Designing a minibinder against a Penicillium GXWXG domain-containing protein

The target is a GXWXG domain-containing protein from Penicillium, and the sequence shown may be just one domain of it.

Target sequence: MTAIDKFFEIANAKGRIDEAAVAEIYDQLDAIPSEGLVGSWKGTSLDTGHPAHERLLEVSWAGKDFHSIDDVDPVIIYDDSGKRVVSEEFGKARIRQVIFRDVATASMVYDKLAIIDSFRRVTDDIVLGAMDSRDLNVHGTYYFYLTRNRD

The site combines a helical face bearing I4, D5, F8, E9 and N12, neighboring strands bearing K42, T44, I126 and Y145, and charged loop residues including D124, D125 and R150.

Starting binder, 88 residues: MEEIDTGDPNVKIEVEKSKDGKYASLYLSDKVLGENVLIVAHPEYGILDPKEKASKENKERLIEALKKVFPDVDPEVIKAWIDKVKSV

Backbone model:
């Protein structure tokens, strides 16, 4: 059973997901070159009990838009009509190669928050993100995945 | 990328299979209703959480397309996958 197969199983699991199981999958997935994140993405939060999960549901998180290496809208939300809009609350971000869990990979570095999201490749259209947060790591690592928008 | 004939010139379904052939992405666009739906499906584990809403007609089109992409999957399982897509 490949790491990709395990990802599909975990992503469709009923109930709360074991963070350690997600970390095991994450560690087996390949690194991503920085240009691999460029594009527009739908976001799905994985519920491992981390408080970021509820926070993203509260803001109606839609995804992330990586316009270029230096121009990222890290939090896109749905407005009342269901339209994707930039959340001004979270500011902007940039893409850098960052070592996380011993592997250098494409990562999103927030301009205003002490947060780095480091991504591994599930497929060309799906990436698994891990949040490294100075303030929230006491709760473990928050995981989520992005699915590429094809417009 | 492969296109599946929906029988309606205003509704297009494009399919991209993974390199190993195990899972597939289906992209439905409906010019009249303004619907755009992405389905990422694994035959054993189902679809990833769909974000878009779809009409009943386009949900039926997605079911028929998935039957063609995964001929070995029970059609009732495929229907259950598409029941996860929120209705317009």
């Amino acid at each position: 059973m490949t790491a990709i197969d395990k990802f599909f199983e975990i992503a469709n699991a009923k109930g709360r997901i074991d963070e350690a199981a997600v970390a095991e999958i994450y560690d087996q997935l390949d690194a991503i070159p920085s240009e691999g994140l460029v594009g527009s993405w739908k976001g799905t939060s994985l519920d491992t009990g981390h408080p970021a999960h509820e926070r993203l549901l509260e803001v109606s998180w839609a995804g992330k838009d990586f316009h270029s290496i230096d121009d990222v809208d890290p939090v896109i939300i749905y407005d009342d009509s269901g339209k994707r809009v930039v959340s001004e609350e979270f500011g902007k971000a940039r893409i850098r190669q960052v070592i996380f869990r011993d592997v250098a990979t494409a990562s999103m570095v927030y301009d205003k928050l002490a947060i780095i999201d480091s991504f591994r490749r599930v497929t060309d259209d799906i990436v698994l993100g891990a949040m490294d947060s100075r303030d929230l790591n006491v709760h473990g690592t928050y995981y989520f995945y992005l699915t590429r928008n094809r417009d | 990328m492969e296109e599946i004939d929906t029988g309606d010139p205003n509704v297009k379904i494009e399919v991209e299979k993974s390199k190993d052939g195990k899972y597939a992405s289906l992209y439905l666009s409906d010019k009249v209703l303004g619907e755009n739906v992405l389905i990422v499906a694994h035959p054993e584990y189902g679809i990833l959480d769909p974000k878009e809403k779809a009409s009943k007609e386009n949900k039926e089109r997605l079911i028929e397309a998935l039957k063609k992409v995964f001929p070995d999957v029970d059609p009732e399982v495929i229907k259950a996958w598409i029941d996860k897509v929120k209705s317009v």

All structures and effects on binding described here are computed estimates, untested by experiment. Each step alters the best binder so far, called the template, and every changed position belongs to the binder.

Step 1 changes K to R at position 22, V to I at 40 and H to F at 42. K22 forms a salt bridge with target D5, H42 hydrogen-bonds to D5, and both V40 and H42 rest against target F8. The predicted effect is reduced engagement, with no reliable placement of the binder. Phenylalanine cannot make histidine's hydrogen bond, which may contribute.

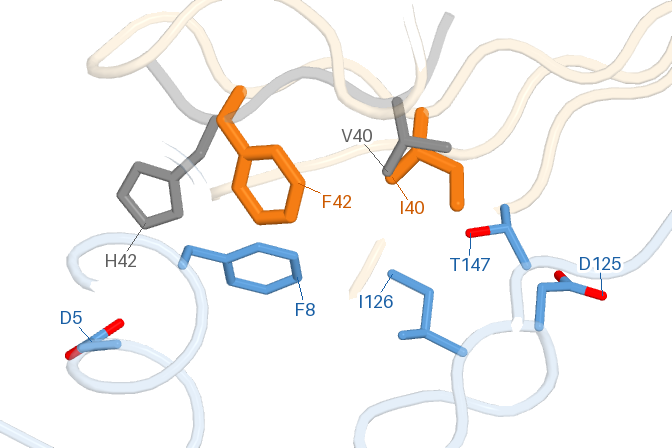
V to I at 40 and H to F at 42 near target D5, F8 and I126, with old side chains gray, new ones orange and target residues blue. The close-ups each come from a single predicted structure, whose polar contacts are dashed; the text follows the consensus of the predictions, so the two can differ.

Step 2 changes Y to F at position 45 and D to K at 49. Y45 lies across target D5, F8 and E9, its backbone hydrogen-bonded to N12, while D49 grazes target T44 and Y145. Predicted binding is about flat, and the template stays. F45 keeps those contacts and touches target M1, K49 finds no steady partner, and binder K51 stops leaning on T44. The tyrosine hydroxyl appears dispensable here.

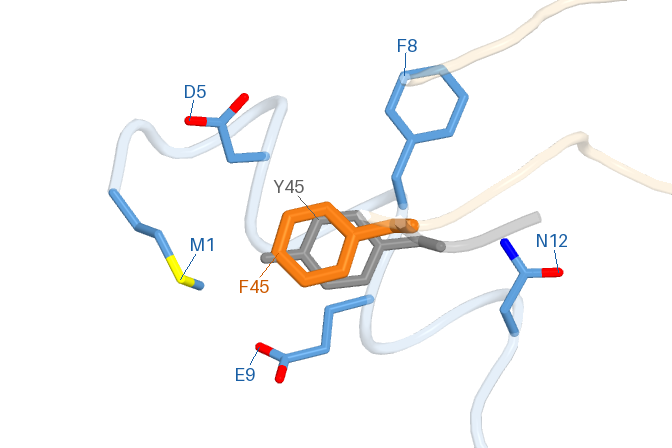
Y to F at 45 beside target M1, D5, F8, E9 and N12.

Step 3 changes Y to F at position 27, Y to M at 45 and E to I at 52. Y27 rests against target R150, Y45 covers the target helix, and E52 forms a salt bridge with target K42. Versus the template, this is predicted to be the weaker binder, and its docking is uncertain. Flexible methionine may cover the helix less well than a flat ring.

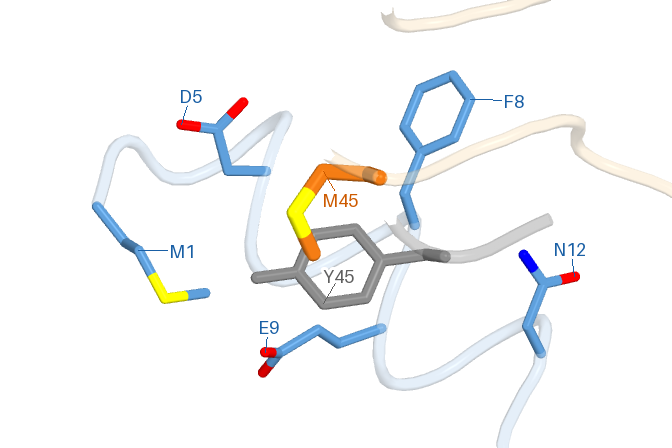
Y to M at 45 beside target D5, F8 and E9.

Step 4 changes L to Y at position 48 and K to F at 51. L48 sits among target F7, F8, I126 and Y145, and K51 hydrogen-bonds to target T44 and the G43 backbone. With these in the binder, predicted affinity falls and no dependable complex emerges. Tyrosine may crowd the hydrophobic hollow, and phenylalanine lacks lysine's hydrogen-bonding tip.

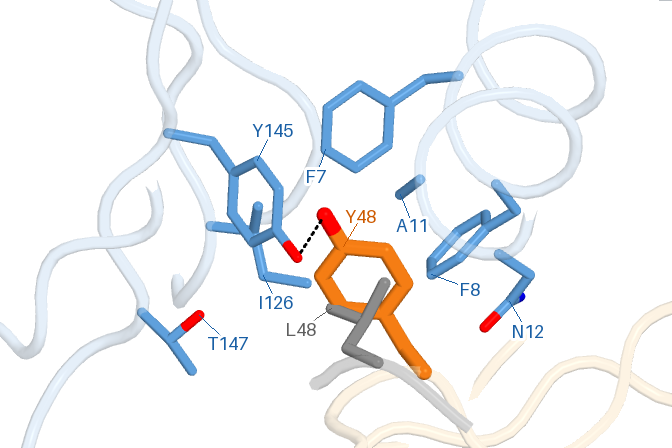
L to Y at 48 among target F7, F8, I126 and Y145.

Step 5 changes E to D at position 16 and Y to E at 27. E16 sits near the like charge of target D125, and Y27 lies against target R150. Predicted engagement is comparable, so the template is unchanged. E27 adds a salt bridge to R150, D16 now neighbors acidic target D124, and binder K51 again eases away from target T44. An exposed salt bridge may be worth little more than the ring it replaces.

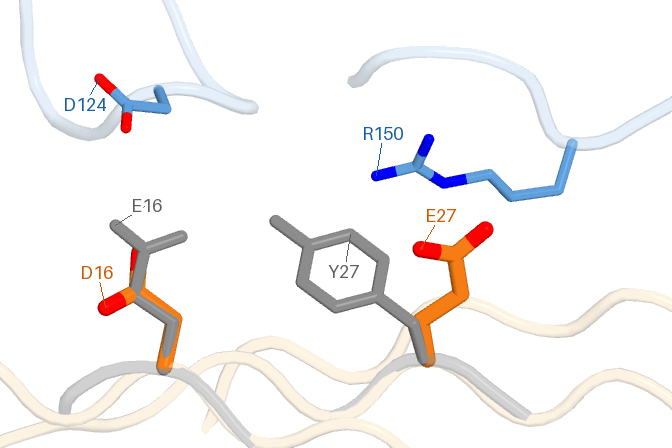
Y to E at 27 and E to D at 16 near target R150 and D124, with the old binder laid onto the new pose.

Step 6 changes Y to E at position 23, Y to N at 45 and I to L at 47. Y23 contacts target I4, F8 and T123, Y45 also covers F8, and the I47 backbone hydrogen-bonds to target N12. Predicted binding is down, with the binder's position unresolved. Replacing both rings with smaller polar groups plausibly leaves F8 poorly covered.

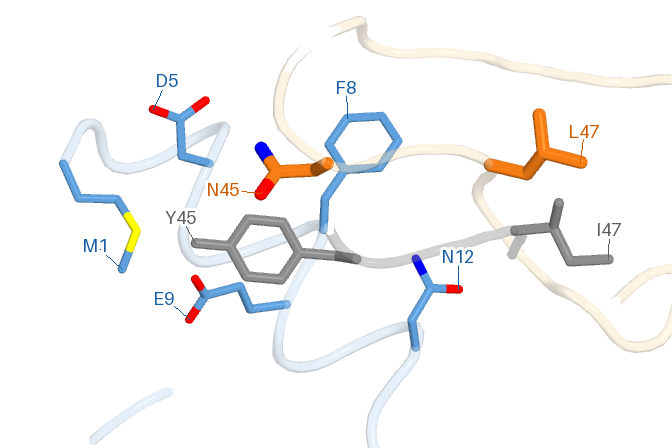
Y to N at 45 and I to L at 47 near target F8, E9 and N12.

Step 7 changes Y to N at position 45, G to I at 46 and K to H at 51. Y45 spans the target helix, G46 skims target N12, and K51 contacts target K42, G43 and T44. The variant is predicted to be a weaker binder than the template, and it has no convincing docked arrangement. Besides the lost ring, a branched side chain may lack room at 46.

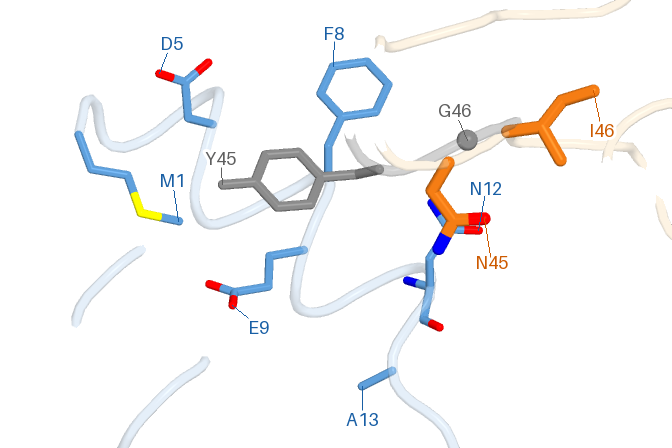
Y to N at 45 and G to I at 46 near target F8 and N12, with the variant laid onto the earlier pose.

Step 8 changes K to T at position 31, D to H at 49 and E to G at 52. K31 has no lasting target contact, D49 brushes target T44 and Y145, and E52 pairs with target K42. Predicted affinity falls, and the binder is not reliably placed. Glycine might loosen the loop, but the contacts do not establish a cause.

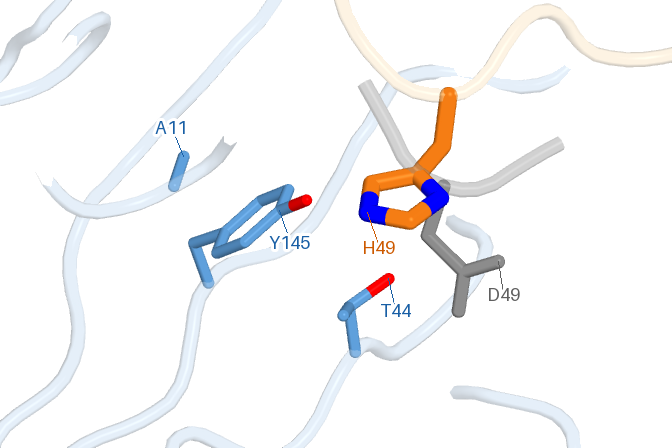
D to H at 49 near target A11, T44 and Y145.

Step 9 changes K to L at position 22 and D to R at 49. K22 pairs with target D5, while D49 only just reaches target T44 and Y145. Modeled engagement is reduced, and the complex is ill defined. Leucine cannot form the salt bridge, and arginine could bring positive charge near target K42, so either may be responsible.

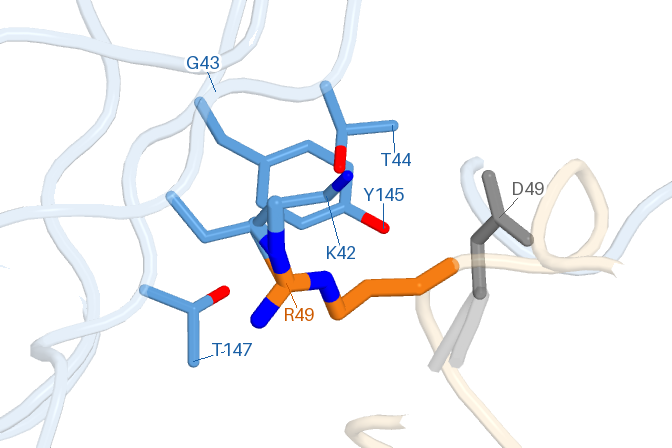
D to R at 49 near target K42, T44 and Y145.

Step 10 changes L to V at position 26 and I to S at 47. L26 has no steady target contact, and I47 hydrogen-bonds to target N12 through its backbone. Predicted binding is sharply up, and this variant becomes the template. V26 stays off the interface and S47 merely grazes N12, but binder Y27 gains a hydrogen bond to the target R150 backbone and binder L38 meets target D125. The smaller side chains may let the binder's sheet settle differently, though their separate contributions are unknown.

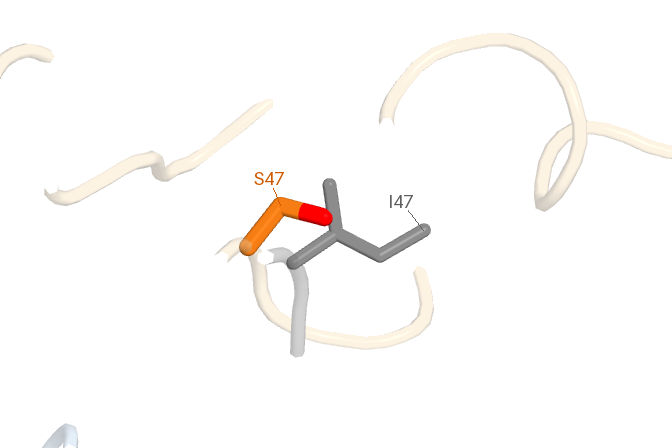
I to S at 47, with no target residue close enough to draw.

Step 11 changes P to K at position 43, D to H at 49 and E to K at 57. None of the three has a steady target contact in the template. This is predicted to be the stronger binder, and it is carried forward. The new residues also stay off the target. Binder L48 trades target I126 for A11, K51 hydrogen-bonds to the target W61 backbone, K84 loses its bond to target N12, and D20 approaches the like charge of target D5. These shifts do not clearly explain the gain, although added positive charge may suit an acidic site.

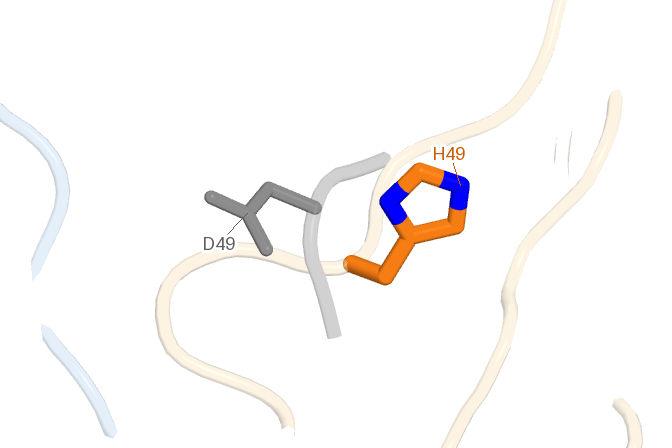
D to H at 49, with no target residue near enough to show.

Step 12 changes Y to I at position 23 and L to Y at 48. Y23 covers target I4, F8 and T123, and L48 touches target F7, F8, A11 and Y145. Predicted affinity falls steeply. Of those partners, I23 keeps only F8 and Y48 only Y145. Isoleucine seems too short to span its patch, and tyrosine too bulky to enter the hollow.

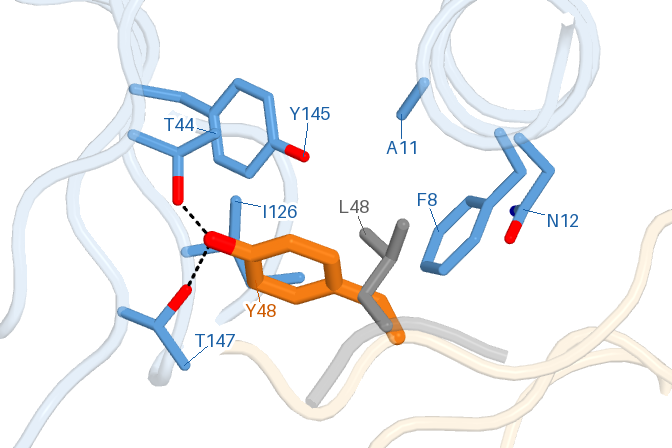
L to Y at 48 near target F8, A11, I126 and Y145.

Step 13 changes L to V at position 48 and E to S at 52. L48 occupies the hollow by target F8 and Y145, and E52 holds its salt bridge to target K42. Predicted engagement is improved, making this the new template. V48 contacts target F8, I126 and Y145, while S52 hardly reaches K42. Binder N36 and L38 gain contact with target R150, and L38 with R148, although binder E16 loses a salt bridge to R150 and K51 its bond to target W61. Compact valine may permit closer seating, and the K42 salt bridge appears expendable.

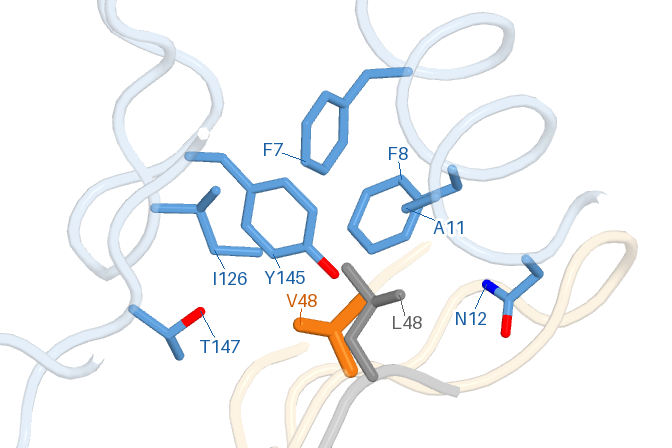
L to V at 48 among target F8, I126 and Y145.

Step 14 changes Y to Q at position 27 and G to Y at 46. Y27 leans on target R150, and G46 lightly touches target F8 and N12. Predicted binding is far down, with no trustworthy docking. Since glutamate was tolerated at 27 in step 5, a ring crowding the target helix at 46 is the likelier cause.

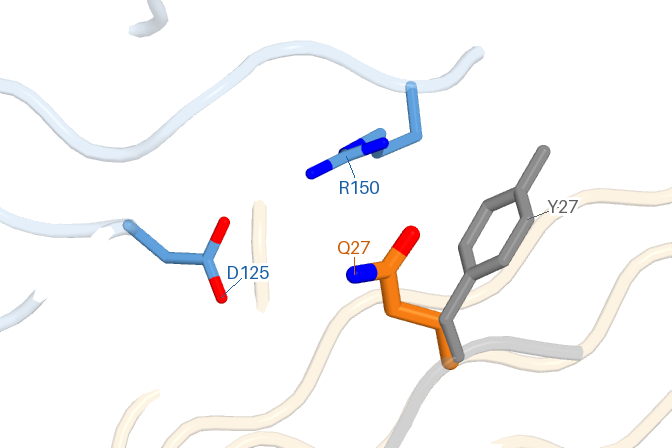
Y to Q at 27 near target D125 and R150, with the variant laid onto the earlier pose.

Step 15 changes H to F at position 42 and Y to Q at 45. H42 hydrogen-bonds to target D5 and touches F8, while Y45 stretches over target M1, D5, F8 and E9. The variant is predicted to be a much weaker binder than the template, and its placement is uncertain. Giving up both a hydrogen bond and a broad ring likely weakens the modeled hold on the helix.

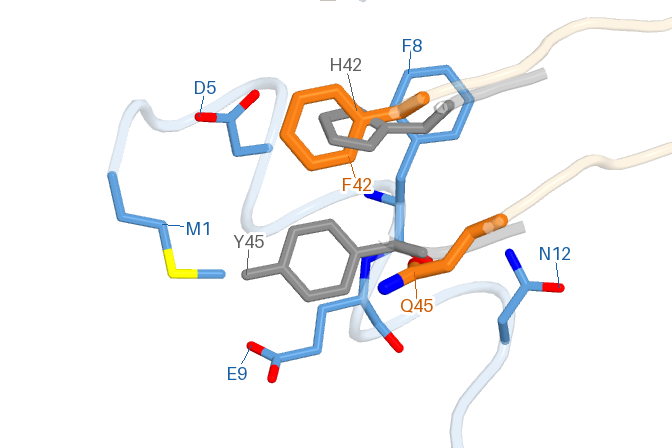
Y to Q at 45 and H to F at 42 near target D5, F8 and E9, with the variant laid onto the earlier pose.

Step 16 changes E to T at position 16 and Y to E at 23. E16 lies near acidic target D124 and D125, and Y23 covers target I4, F8 and T123. Predicted affinity drops sharply, and no reliable complex forms. Any relief from repulsion at 16 is probably outweighed by putting a charge against a largely nonpolar patch.

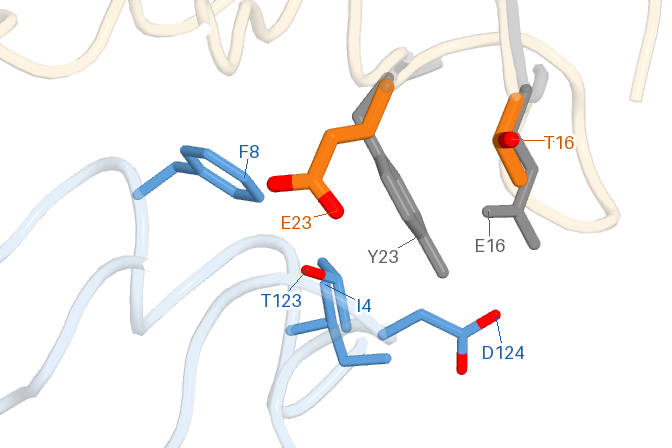
Y to E at 23 and E to T at 16 near target I4, F8, T123 and D124, with the variant laid onto the earlier pose.

Step 17 changes L to E at position 38, V to I at 40 and Y to F at 45. L38 lies against target D125, R148 and R150, V40 against target F8 and I126, and Y45 along the helix. Predicted engagement is greatly reduced. E38 retains only R150, I40 adds D125, and F45 keeps tyrosine's contacts. Binder N36 loses target R150 and P50 loses target K42. With F45 tolerated earlier, suspicion falls on the acid near D125 or the extra bulk at 40.

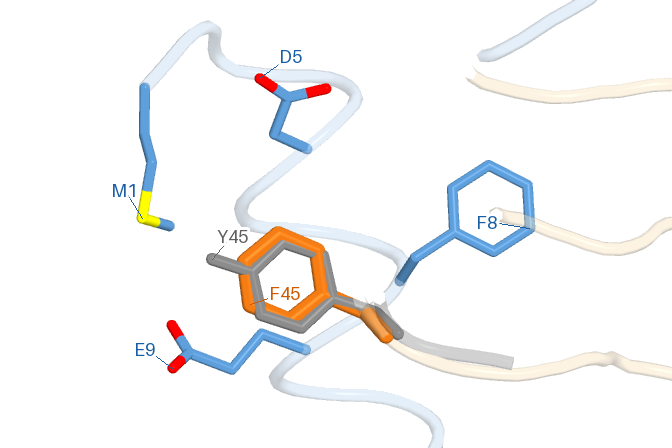
Y to F at 45 beside target M1, D5, F8 and E9.

Step 18 changes N to T at position 36 and V to G at 48. N36 rests on target R150, and V48 nestles among target F8, I126 and Y145. Predicted binding is heavily down. T36 only skims target R150 and D151, G48 offers just a backbone hydrogen bond to Y145, and binder P50 loses target K42 and T147. Emptying the hollow probably costs hydrophobic contact and unsettles the adjoining loop.

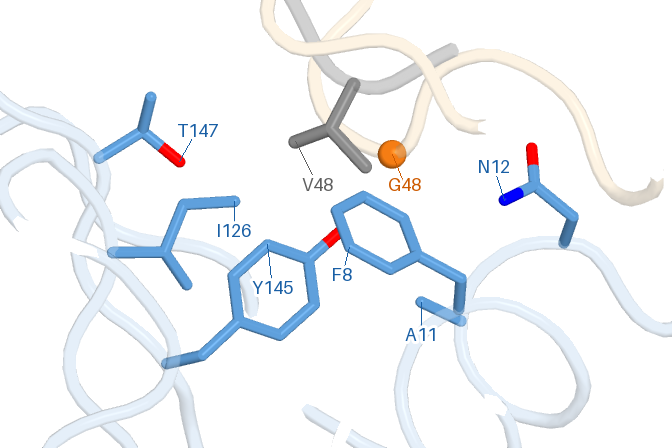
V to G at 48 near target F8, I126 and Y145.

Step 19 changes K to R at position 22 and L to F at 38. K22 pairs with target D5, and L38 contacts target D125, R148 and R150. This is expected to be a much weaker binder than the template. R22 keeps the salt bridge, but F38 loses R148, binder S25 loses its hydrogen bond to D125, and N36 leaves R150. The ring may push this edge apart, although arginine is not cleared, having also appeared in step 1.

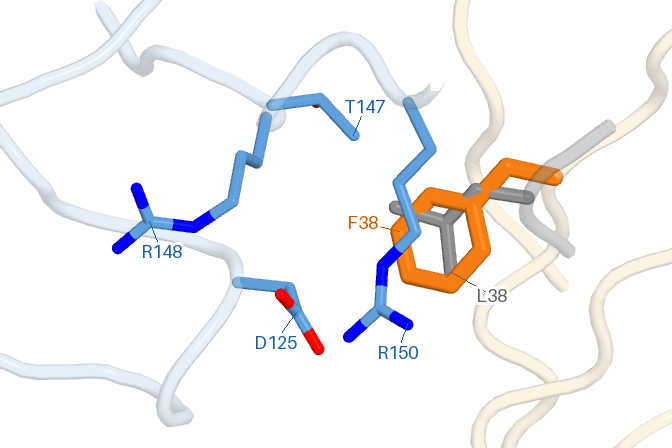
L to F at 38 near target D125, R148 and R150.

The best design is the template from step 13, with a confidently modeled interface and far better predicted binding than the start. It carries L to V at 26, P to K at 43, I to S at 47, L to V at 48, D to H at 49, E to S at 52 and E to K at 57.

Final binder: MEEIDTGDPNVKIEVEKSKDGKYASVYLSDKVLGENVLIVAHKEYGSVHPKSKASKKNKERLIEALKKVFPDVDPEVIKAWIDKVKSV

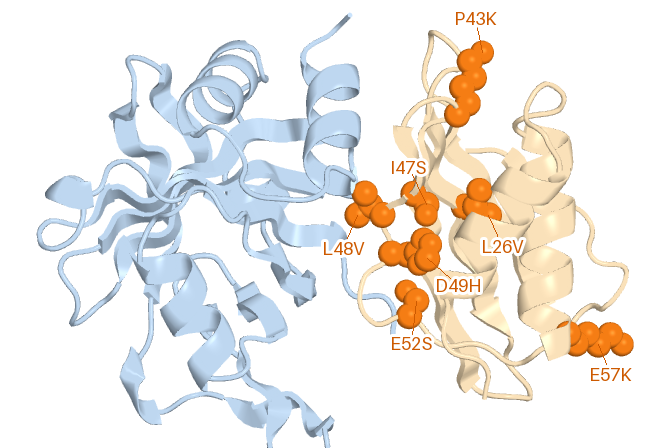
The whole final complex, with the target pale blue, the binder pale orange and side chains that differ from the start as orange spheres.

The predictions favor a binder that surrounds target F8, with aromatic rings at binder positions 23 and 45 and compact hydrophobic side chains, here valines, at 40 and 48. They favor K22 and H42 as partners for target D5, and leucine at 38 against target D125, R148 and R150. Binder S25 hydrogen-bonds to D125, Y27 and N36 flank R150, and the backbones of P50 and K51 hold target K42. Small residues suit 46 and 47, and changes away from direct contact are worth exploring.

The predictions disfavor losing the ring at 23 or 45, tyrosine or glycine at 48, bulk at 46, phenylalanine at 42, and an acid or ring at 38. Because every change was tested alongside others, these preferences remain inferences, but together they favor a close hydrophobic fit around target F8 with its polar partners at D5 preserved.